# Fitting a helical minibinder to Ribonuclease 3

A proline wedged between two lysines is the most distinctive residue of this site, a small nonpolar ring in a heavily charged stretch. It sits near the C-terminal end of the target, Ribonuclease 3 from Onion yellows phytoplasma.

Target sequence: MKNIQTLFQTLNITPQNLTLYKQALTHSSYSNEQNPPQEDNERLEFLGDAIVGLLMADYLYSQSKEDEGIMTKKRAQAVCERSLTIYAHNIELQNYLLLGKGEKNKDFNAKSIIADTFEALFGAIYLDLGYLTAKKVFHNIVLPHLAKTIYIIDFKTQLQEIVQSEKKTIQYKIVQEQGPAHSKNFVAEVYLEKNLLGTGEGSTKKAAEQKAAQQALSKVAKPKDLLNNKGGKEKELQ

The starting binder has 68 residues: SAFAEAERRMSEIERIADEYGAAEEDLITKKIESLYELLMYSLQNGLISNGEFIKIMKRMLRVWLKFQ

Backbone model:
Amino acid sequence: MKNIQTLFQTLNITPQNLTLYKQALTHSSYSNEQNPPQEDNERLEFLGDAIVGLLMADYLYSQSKEDEGIMTKKRAQAVCERSLTIYAHNIELQNYLLLGKGEKNKDFNAKSIIADTFEALFGAIYLDLGYLTAKKVFHNIVLPHLAKTIYIIDFKTQLQEIVQSEKKTIQYKIVQEQGPAHSKNFVAEVYLEKNLLGTGEGSTKKAAEQKAAQQALSKVAKPKDLLNNKGGKEKELQ
Amino acid sequence: SAFAEAERRMSEIERIADEYGAAEEDLITKKIESLYELLMYSLQNGLISNGEFIKIMKRMLRVWLKFQ
Repeated sequence: MKNIQTLFQTLNITPQNLTLYKQALTHSSYSNEQNPPQEDNERLEFLGDAIVGLLMADYLYSQSKEDEGIMTKKRAQAVCERSLTIYAHNIELQNYLLLGKGEKNKDFNAKSIIADTFEALFGAIYLDLGYLTAKKVFHNIVLPHLAKTIYIIDFKTQLQEIVQSEKKTIQYKIVQEQGPAHSKNFVAEVYLEKNLLGTGEGSTKKAAEQKAAQQALSKVAKPKDLLNNKGGKEKELQ
Repeated sequence: SAFAEAERRMSEIERIADEYGAAEEDLITKKIESLYELLMYSLQNGLISNGEFIKIMKRMLRVWLKFQ
């Protein structure tokens, strides 16, 4: 088990309240074995979940003009249990975690325990040193790993880049809109010039267009079908 | 690597399309479909980048446009 001061050097922080960090590193199995009892990290995890989510949302908003649906998917993937475990392992957080004896005999390196500890750590940093320090730490230990943790596919952008390389144009059309104002369902079509290439449905116009673009990409992988689609629906008319 | 495999498959498809054209249309179609499945799996699992995916898809579209 490493000295906690090594963790602070890795994070490049100067703690003001060491008790918060010891609490963040304390799993309930360890705290239950202590006399006097110590607080575990569960309340810090609750706070840290919100802090990590906010920091990721702030970053995604600042970096691009991607639509909200894409940013939401990227944020969810970037701060899911698997991703939090990756960030935690890169700072060797598992080496500072306090576990009870029974928990050590289980597969206690499960992603949930380490991911929860990572969130609790950010809760502690926020309470002790404030938001701007938490943001600086986040930028240093999370952002460098986003290529490993975000792999959401932007089908609209992909389709546009692929067809533009051959000097072709795509157009989207919303062909159906159903449901009450707060729970609408849209159907989108995408065309390669005049040929229907894909259809898709979603709760927003943009989500429907992403699904249509996804189908269109799969049709590029079927050369006969796309040429037949150019003539196929038009074959019914001919 | 996954990208290296995708490049090998795409190069073979291009060779078959150049040498045989419409005579091997069904074979080319099957190979393209299989390659697309590899590309999508690899992209979704982070084995290739978005740029690598697009590079192969551009070549696939080019073959597709010549195919007829």

That proline is the target's P223. The binder lays its second and third helices across it and the neighboring surface, including the target helix that carries Q158 to E166. Every structure and binding verdict here comes from prediction, not measurement. Each mutant is compared with the parent sequence, meaning the best design so far.

## Around the target's P223 and A221

The first swap is W64Y, on binder helix 3, where the tryptophan rests against the target's L192, P223 and L226. For this mutant, the predicted strength of binding grows. The tyrosine lies against V220, K222 and P223, and binder Q68 gains a hydrogen bond to the P223 backbone. The smaller ring may settle more easily beside the proline. W64Y is carried forward.

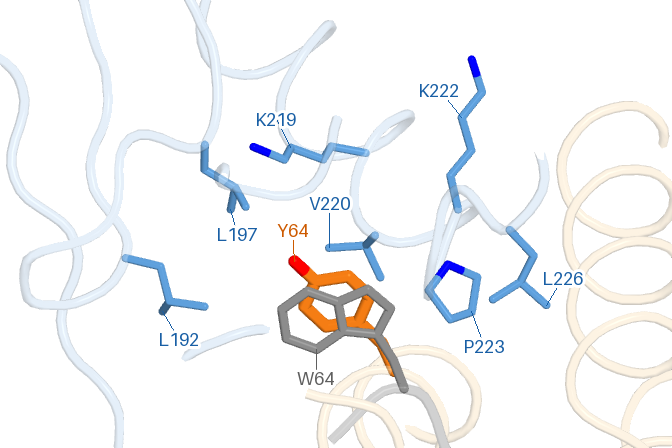
W64Y, with the old side chain in gray, the new one in orange, and target residues including V220, K222 and P223 in blue. These views use one predicted model apiece and draw its polar contacts as dashes; only those that persist from model to model count as bonds in the text.

I32F replaces a helix 2 isoleucine that touches the target's A221 and P223. As modeled, the swap appears to impair binding. Phenylalanine reaches the same partners, while binder R62 picks up contact with target E166. The ring probably adds bulk where there is little extra surface to cover, and the parent sequence keeps I32.

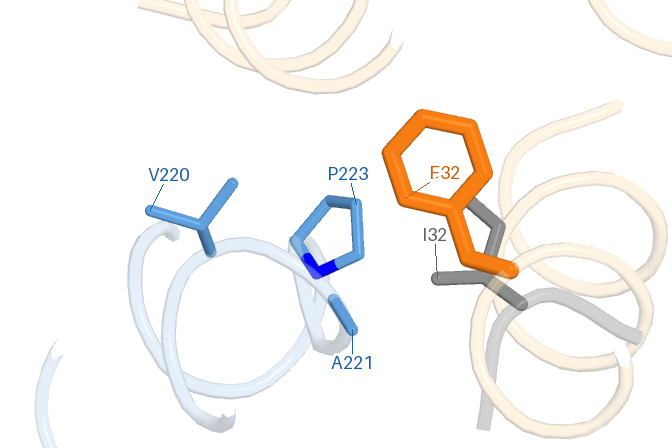
I32F beside target V220, A221 and P223.

Y36G removes a helix 2 tyrosine that covers the target's L217, S218 and A221 and hydrogen-bonds to the S218 backbone. Relative to the parent sequence, it is predicted to bind far worse. No reliable bound arrangement emerges. Glycine gives up the whole ring and tends to loosen helices, and either effect could account for the loss. Y36 stays.

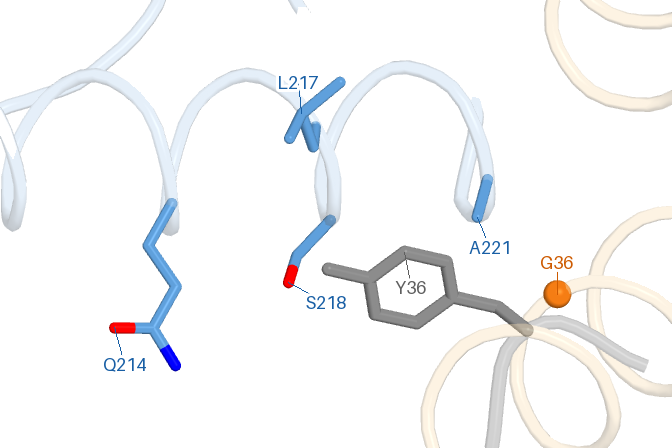
Y36G with target Q214, L217, S218 and A221.

T29I changes a helix 2 threonine that sits against target P223. Predicted binding weakens. Isoleucine touches P223 and K224, and binder R62 meets target E166, but the binder's I32 and F67 lose P223 and its Q68 loses the hydrogen bond there. A nonpolar replacement seems to disturb how these neighbors gather around the proline, so T29 is kept.

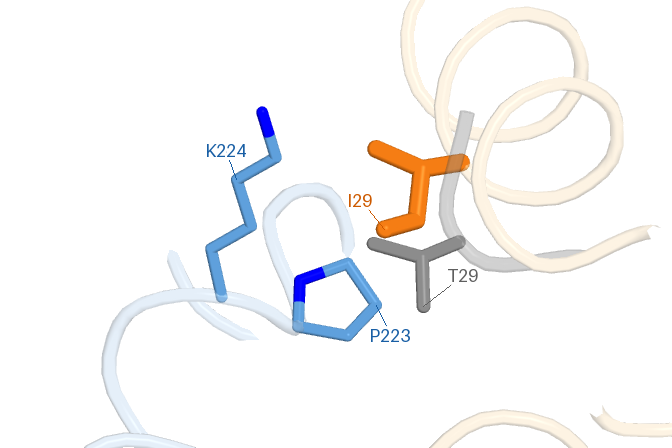
T29I next to target P223 and K224.

## The binder's loop and the middle of helix 3

S49T alters the loop between binder helices 2 and 3, where the serine has no lasting contact with the target. In the model, it appears to leave binding unaffected. Threonine makes no stable contact either, which likely explains why an extra methyl group matters so little. The parent sequence is unchanged.

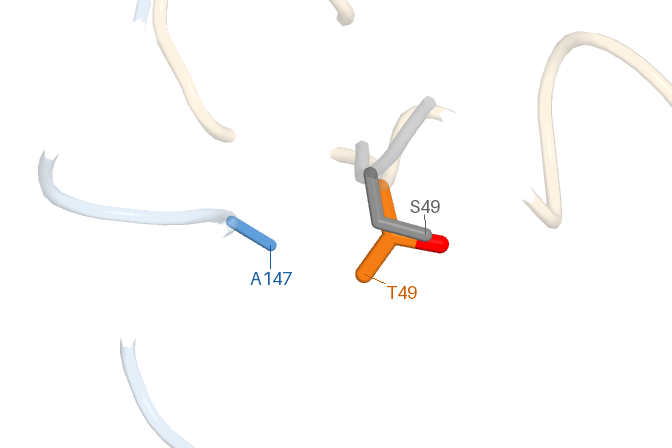
S49T, with target A147 drawn.

M57I swaps a helix 3 methionine that lies against the target's I162 and V220. Compared with the parent sequence, the mutant is expected to bind far worse, and it cannot be placed on the target with confidence. Methionine's long, flexible chain may be needed to span these two target helices, whereas isoleucine is shorter and branches near the backbone. M57 remains.

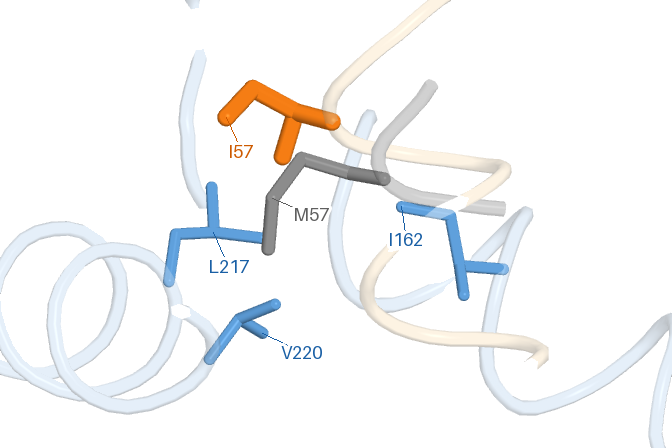
M57I among target I162, L217 and V220.

## Along binder helix 2

T29V gives the binder threonine on target P223 a methyl in place of its hydroxyl. The computed strength of binding shrinks. Valine only grazes target L226. Binder R62 gains target E166, but binder E25 loses K224, and binder I32 and F67 lose P223. Because valine is about threonine's size, this result and T29I together suggest that the hydroxyl matters. The swap is dropped.

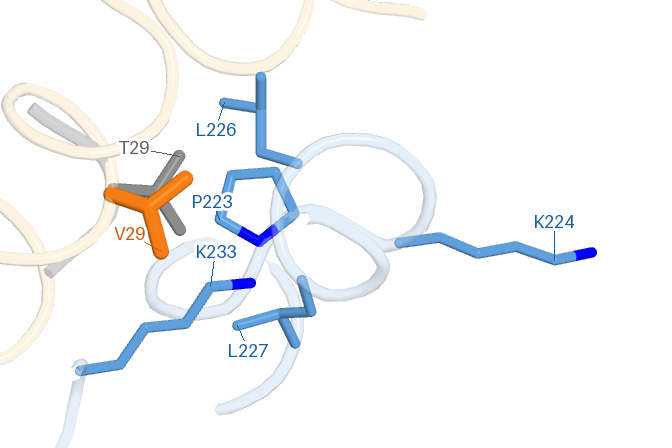
T29V near target P223, K224 and L226.

Y36F, M40A and L43G come together on helix 2. The tyrosine covers target L217, S218 and A221 and hydrogen-bonds to the S218 backbone, the methionine meets target F155, and the leucine meets target I153. The modeled combination appears to impair binding severely, leaving no dependable placement. Trimming three side chains probably strips too much from this face, though the blame cannot be divided among them. None is kept.

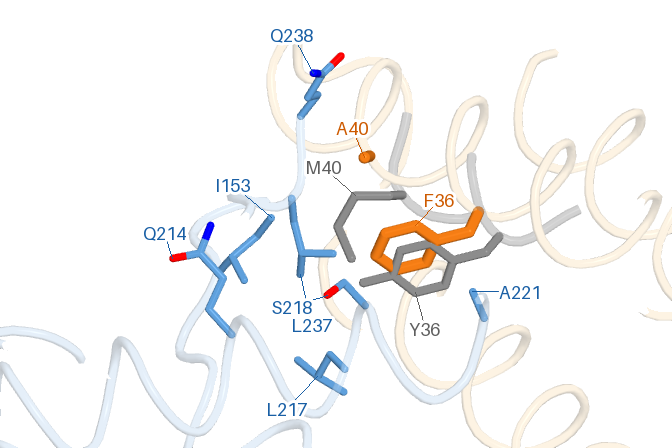
Y36F and M40A with target I153, L217, S218 and A221.

E25Q neutralizes a helix 2 glutamate that leans on target K224. Relative to the parent sequence, it is predicted to bind about the same. Glutamine hydrogen-bonds to target D225 instead, apparently an even trade, which suggests the negative charge contributes little. The parent sequence stands.

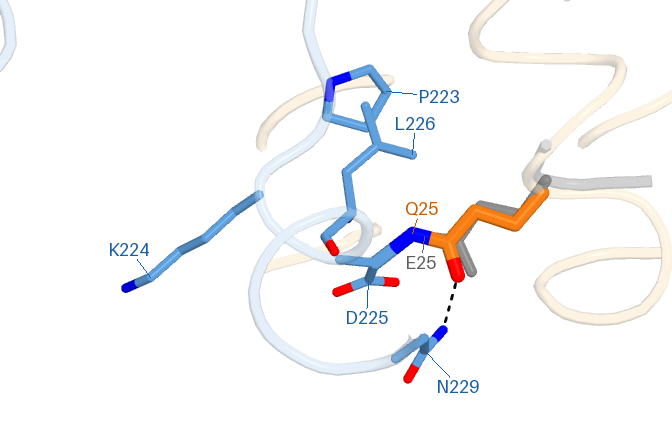
E25Q with target P223, K224 and D225.

E25I puts a branched hydrocarbon in place of that same glutamate on target K224. For this mutant, the predicted strength of binding grows sharply. Isoleucine nestles against the target's P223, K224 and L227. Binder R62 gains target E166, binder Y64 gains L226, and binder Q68 trades its hydrogen bond to P223 for a backbone one to K230. A proline ring, a lysine's hydrocarbon stem and a leucine form a greasy patch, which probably suits isoleucine better than either polar residue. E25I joins the parent sequence.

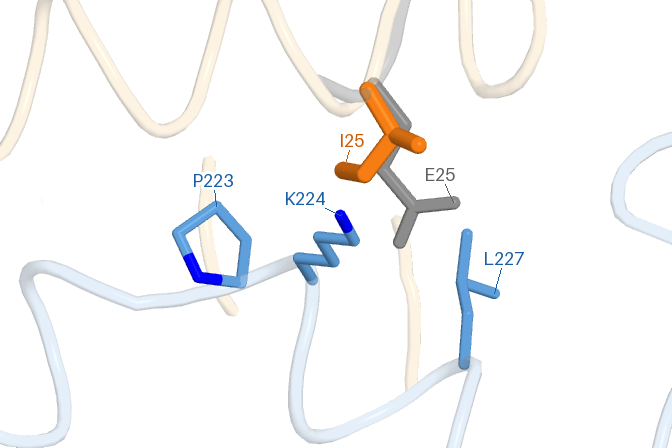
E25I against target P223, K224 and L227, with the old binder laid onto the new pose.

## The target's V220 to K230 stretch

T29W, M60Y and Q68F introduce three aromatic side chains. On helix 2, the threonine touches target K222, P223 and K224 and hydrogen-bonds to the K224 backbone. The helix 3 methionine rests on target V220 and A221, and the terminal glutamine has a backbone hydrogen bond to target K230. As modeled, the set greatly impairs binding, and no trustworthy complex results. Crowding is a plausible cause, as is losing the threonine hydroxyl, but no swap is tested alone. All three are discarded.

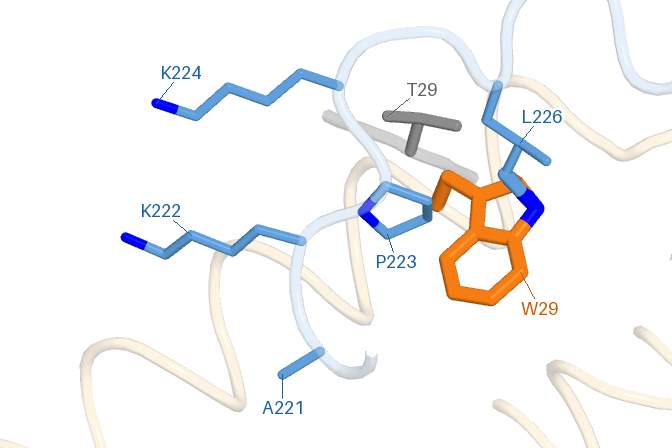
T29W beside target K222, P223 and K224.

The next mutant combines L43F on helix 2 with Y64Q and K66Q on helix 3. The leucine touches target I153, the tyrosine spreads over target L197, V220, K222, P223 and L226, and the lysine has no regular partner. Against the parent sequence, it is expected to bind far worse. F43 keeps I153 and Q66 stays free, while Q64 touches only V220 and P223, hydrogen-bonding to the V220 backbone. Binder M57 gains V220, but binder I25 loses its whole patch. Removing the broad ring may unsettle this end of the interface, although the other swaps could contribute. Nothing carries forward.

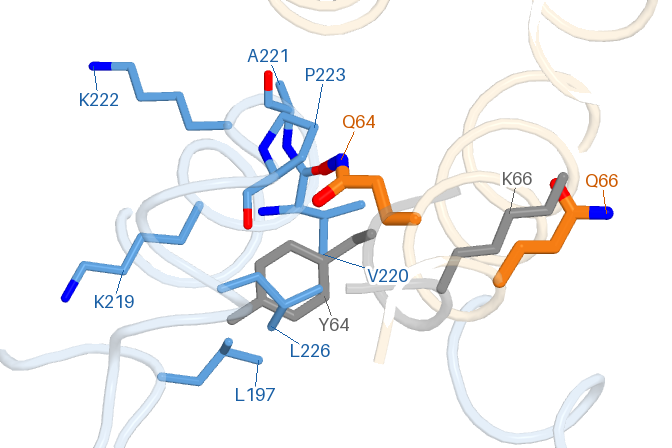
Y64Q and K66Q with target V220, K222, P223 and L226.

A22D, N45Y and Y64I replace that same tyrosine and two helix 2 residues: an alanine that brushes target L227 and an asparagine with no persistent contact. The computed strength of binding falls steeply. D22 holds no contact, Y45 reaches target R82, T85 and K111, and I64 retains just V220 and P223. Binder Y36 gains a hydrogen bond to the S218 backbone and binder L65 meets target K168, yet binder I25 loses P223 and K224, and binder D26 loses K224. The resemblance to the previous mutant points toward the missing ring without proving it. The parent sequence stays.

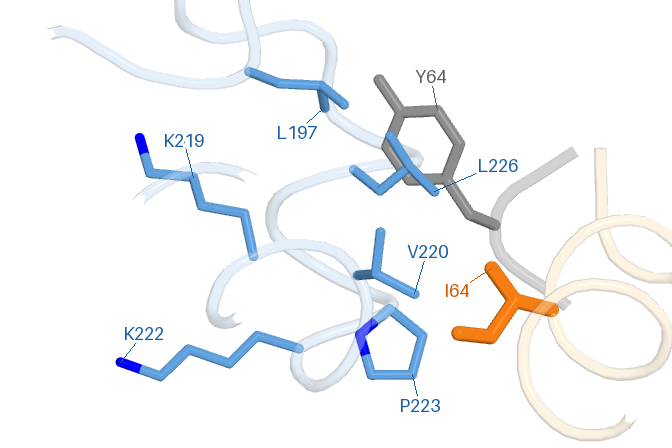
Y64I near target V220, K222, P223 and L226.

## The target's E166 and L227 regions

I32S, S49T and L61F arrive together. The helix 2 isoleucine touches target A221 and P223, the loop serine has no steady partner, and the helix 3 leucine sits among target I162, V163, E166 and V220. In the model, the combination appears to enhance binding. F61 keeps those partners and adds K168 and L192, S32 touches only A221, and T49 remains free. Binder M57 gains target V220 and binder L65 gains K168, while binder Y64 loses L197. Phenylalanine plausibly fills this largely nonpolar hollow more completely. S49T is neutral alone, but the effects of L61F and I32S cannot be separated. All three enter the parent sequence.

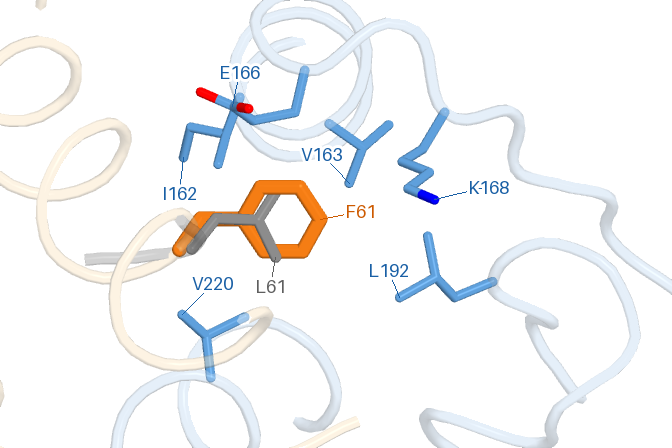
L61F among target I162, V163, E166, K168, L192 and V220.

I25V shortens the helix 2 isoleucine on target P223, K224 and L227 by one carbon. Relative to the parent sequence, it is predicted to bind about equally well. Valine keeps the same partners, and binder F67 gains target L226. Nonpolar character seems to count for more here than exact length. I25 is retained.

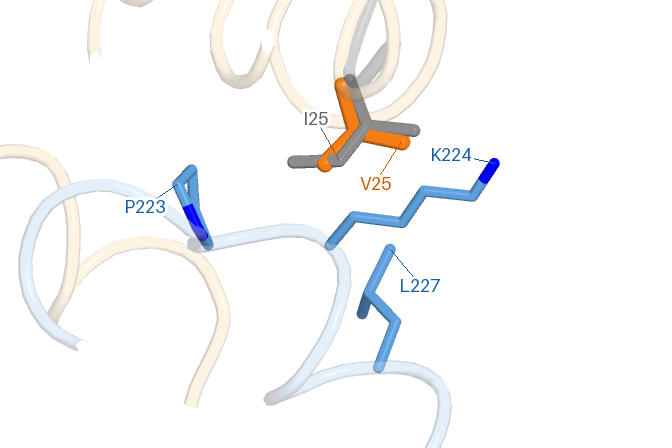
I25V against target P223, K224 and L227.

K58F, Y64L and L65E all lie on helix 3. The lysine runs along target E161, I162 and S165 and forms a salt bridge with E161. The tyrosine covers target V220, K222, P223 and L226, and the leucine touches target E166 and K168. Predicted binding strength shrinks drastically, with no convincing bound position. The mutant gives up a salt bridge and the tyrosine ring and puts a negative charge beside E166, any of which could hurt. It is set aside.

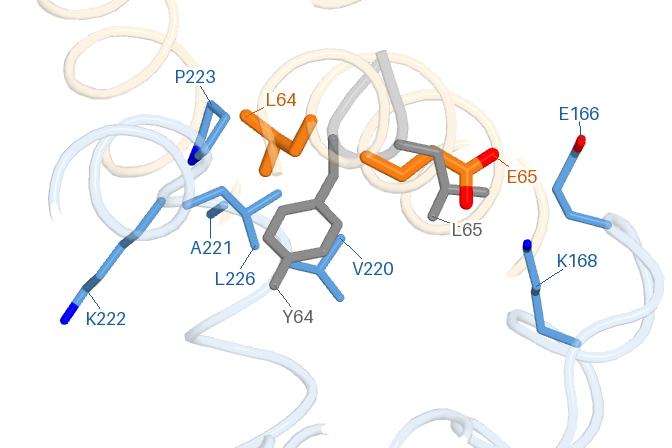
Y64L and L65E with target E166, K168, V220 and P223, the variant laid onto the earlier design's pose.

## The edges of the interface

S32N, E33W and Q44W change helix 2, where the serine touches target A221, the glutamate lies against target K222, and the glutamine makes a backbone hydrogen bond to target Q77. The modeled swaps appear to impair binding badly, and the binder shifts on the target. N32 just skims K224, W33 finds no lasting partner, and W44 meets target Y151 and makes a backbone hydrogen bond to R82. Binder M57 gains L217 and A221 and binder Y64 gains L197, but binder I25 loses K224 and L227, and binder D26 loses K224. The added bulk may push helix 2 away from that patch. None of the swaps is kept.

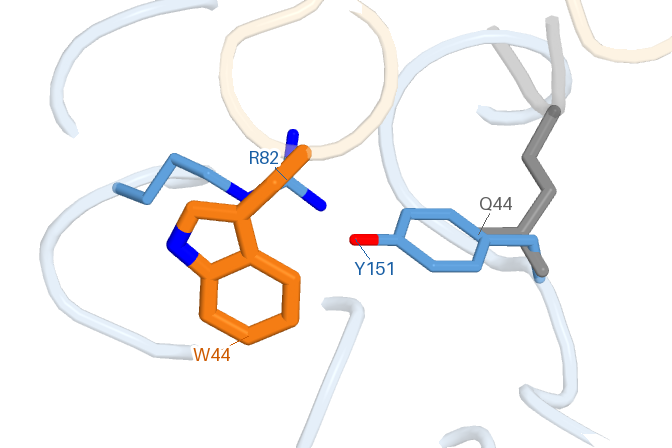
Q44W with target R82 and Y151, the old binder laid onto the new pose.

E52Q removes the charge from a helix 3 glutamate that has no stable contact with the target. Compared with the parent sequence, it is expected to bind much the same. Glutamine also stays unengaged, which is the likely reason. The parent sequence keeps E52.

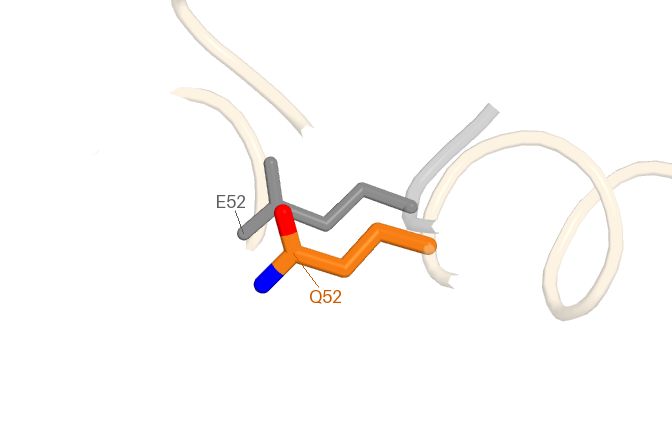
E52Q, with no target residue close enough to be drawn.

## The whole interface

The best design overall carries E25I, I32S, S49T, L61F and W64Y. It is predicted to bind far better than the start, and its modeled interface is a confident one.

Final sequence: SAFAEAERRMSEIERIADEYGAAEIDLITKKSESLYELLMYSLQNGLITNGEFIKIMKRMFRVYLKFQ

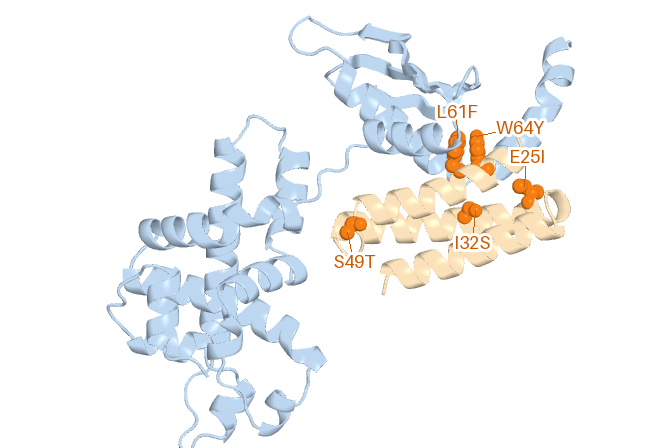
The whole final complex, with the target in pale blue, the binder in pale orange, and side chains that differ from the start as orange spheres.

On binder helix 2, the predictions favor isoleucine or valine at 25 for the target's P223, K224 and L227 patch, threonine at 29, a modest side chain at 32, and tyrosine at 36 over target L217 to A221. On helix 3, they favor methionine at 57 between target I162 and V220, tyrosine at 64 beside the proline, and probably phenylalanine at 61, though that swap is never tested alone. Around this core, the best model keeps salt bridges from binder D26, K58 and R62 to target K224, E161 and E166, respectively.

The predictions argue against isoleucine or valine at 29, phenylalanine at 32, glycine at 36 and isoleucine at 57. With less certainty, because the swaps come in groups, they also disfavor trimming the face of helix 2, crowding the interface with large aromatics, dropping the ring at 64 and placing an acid next to target E166. Conservative swaps at binder positions 49 and 52 are expected to make little difference.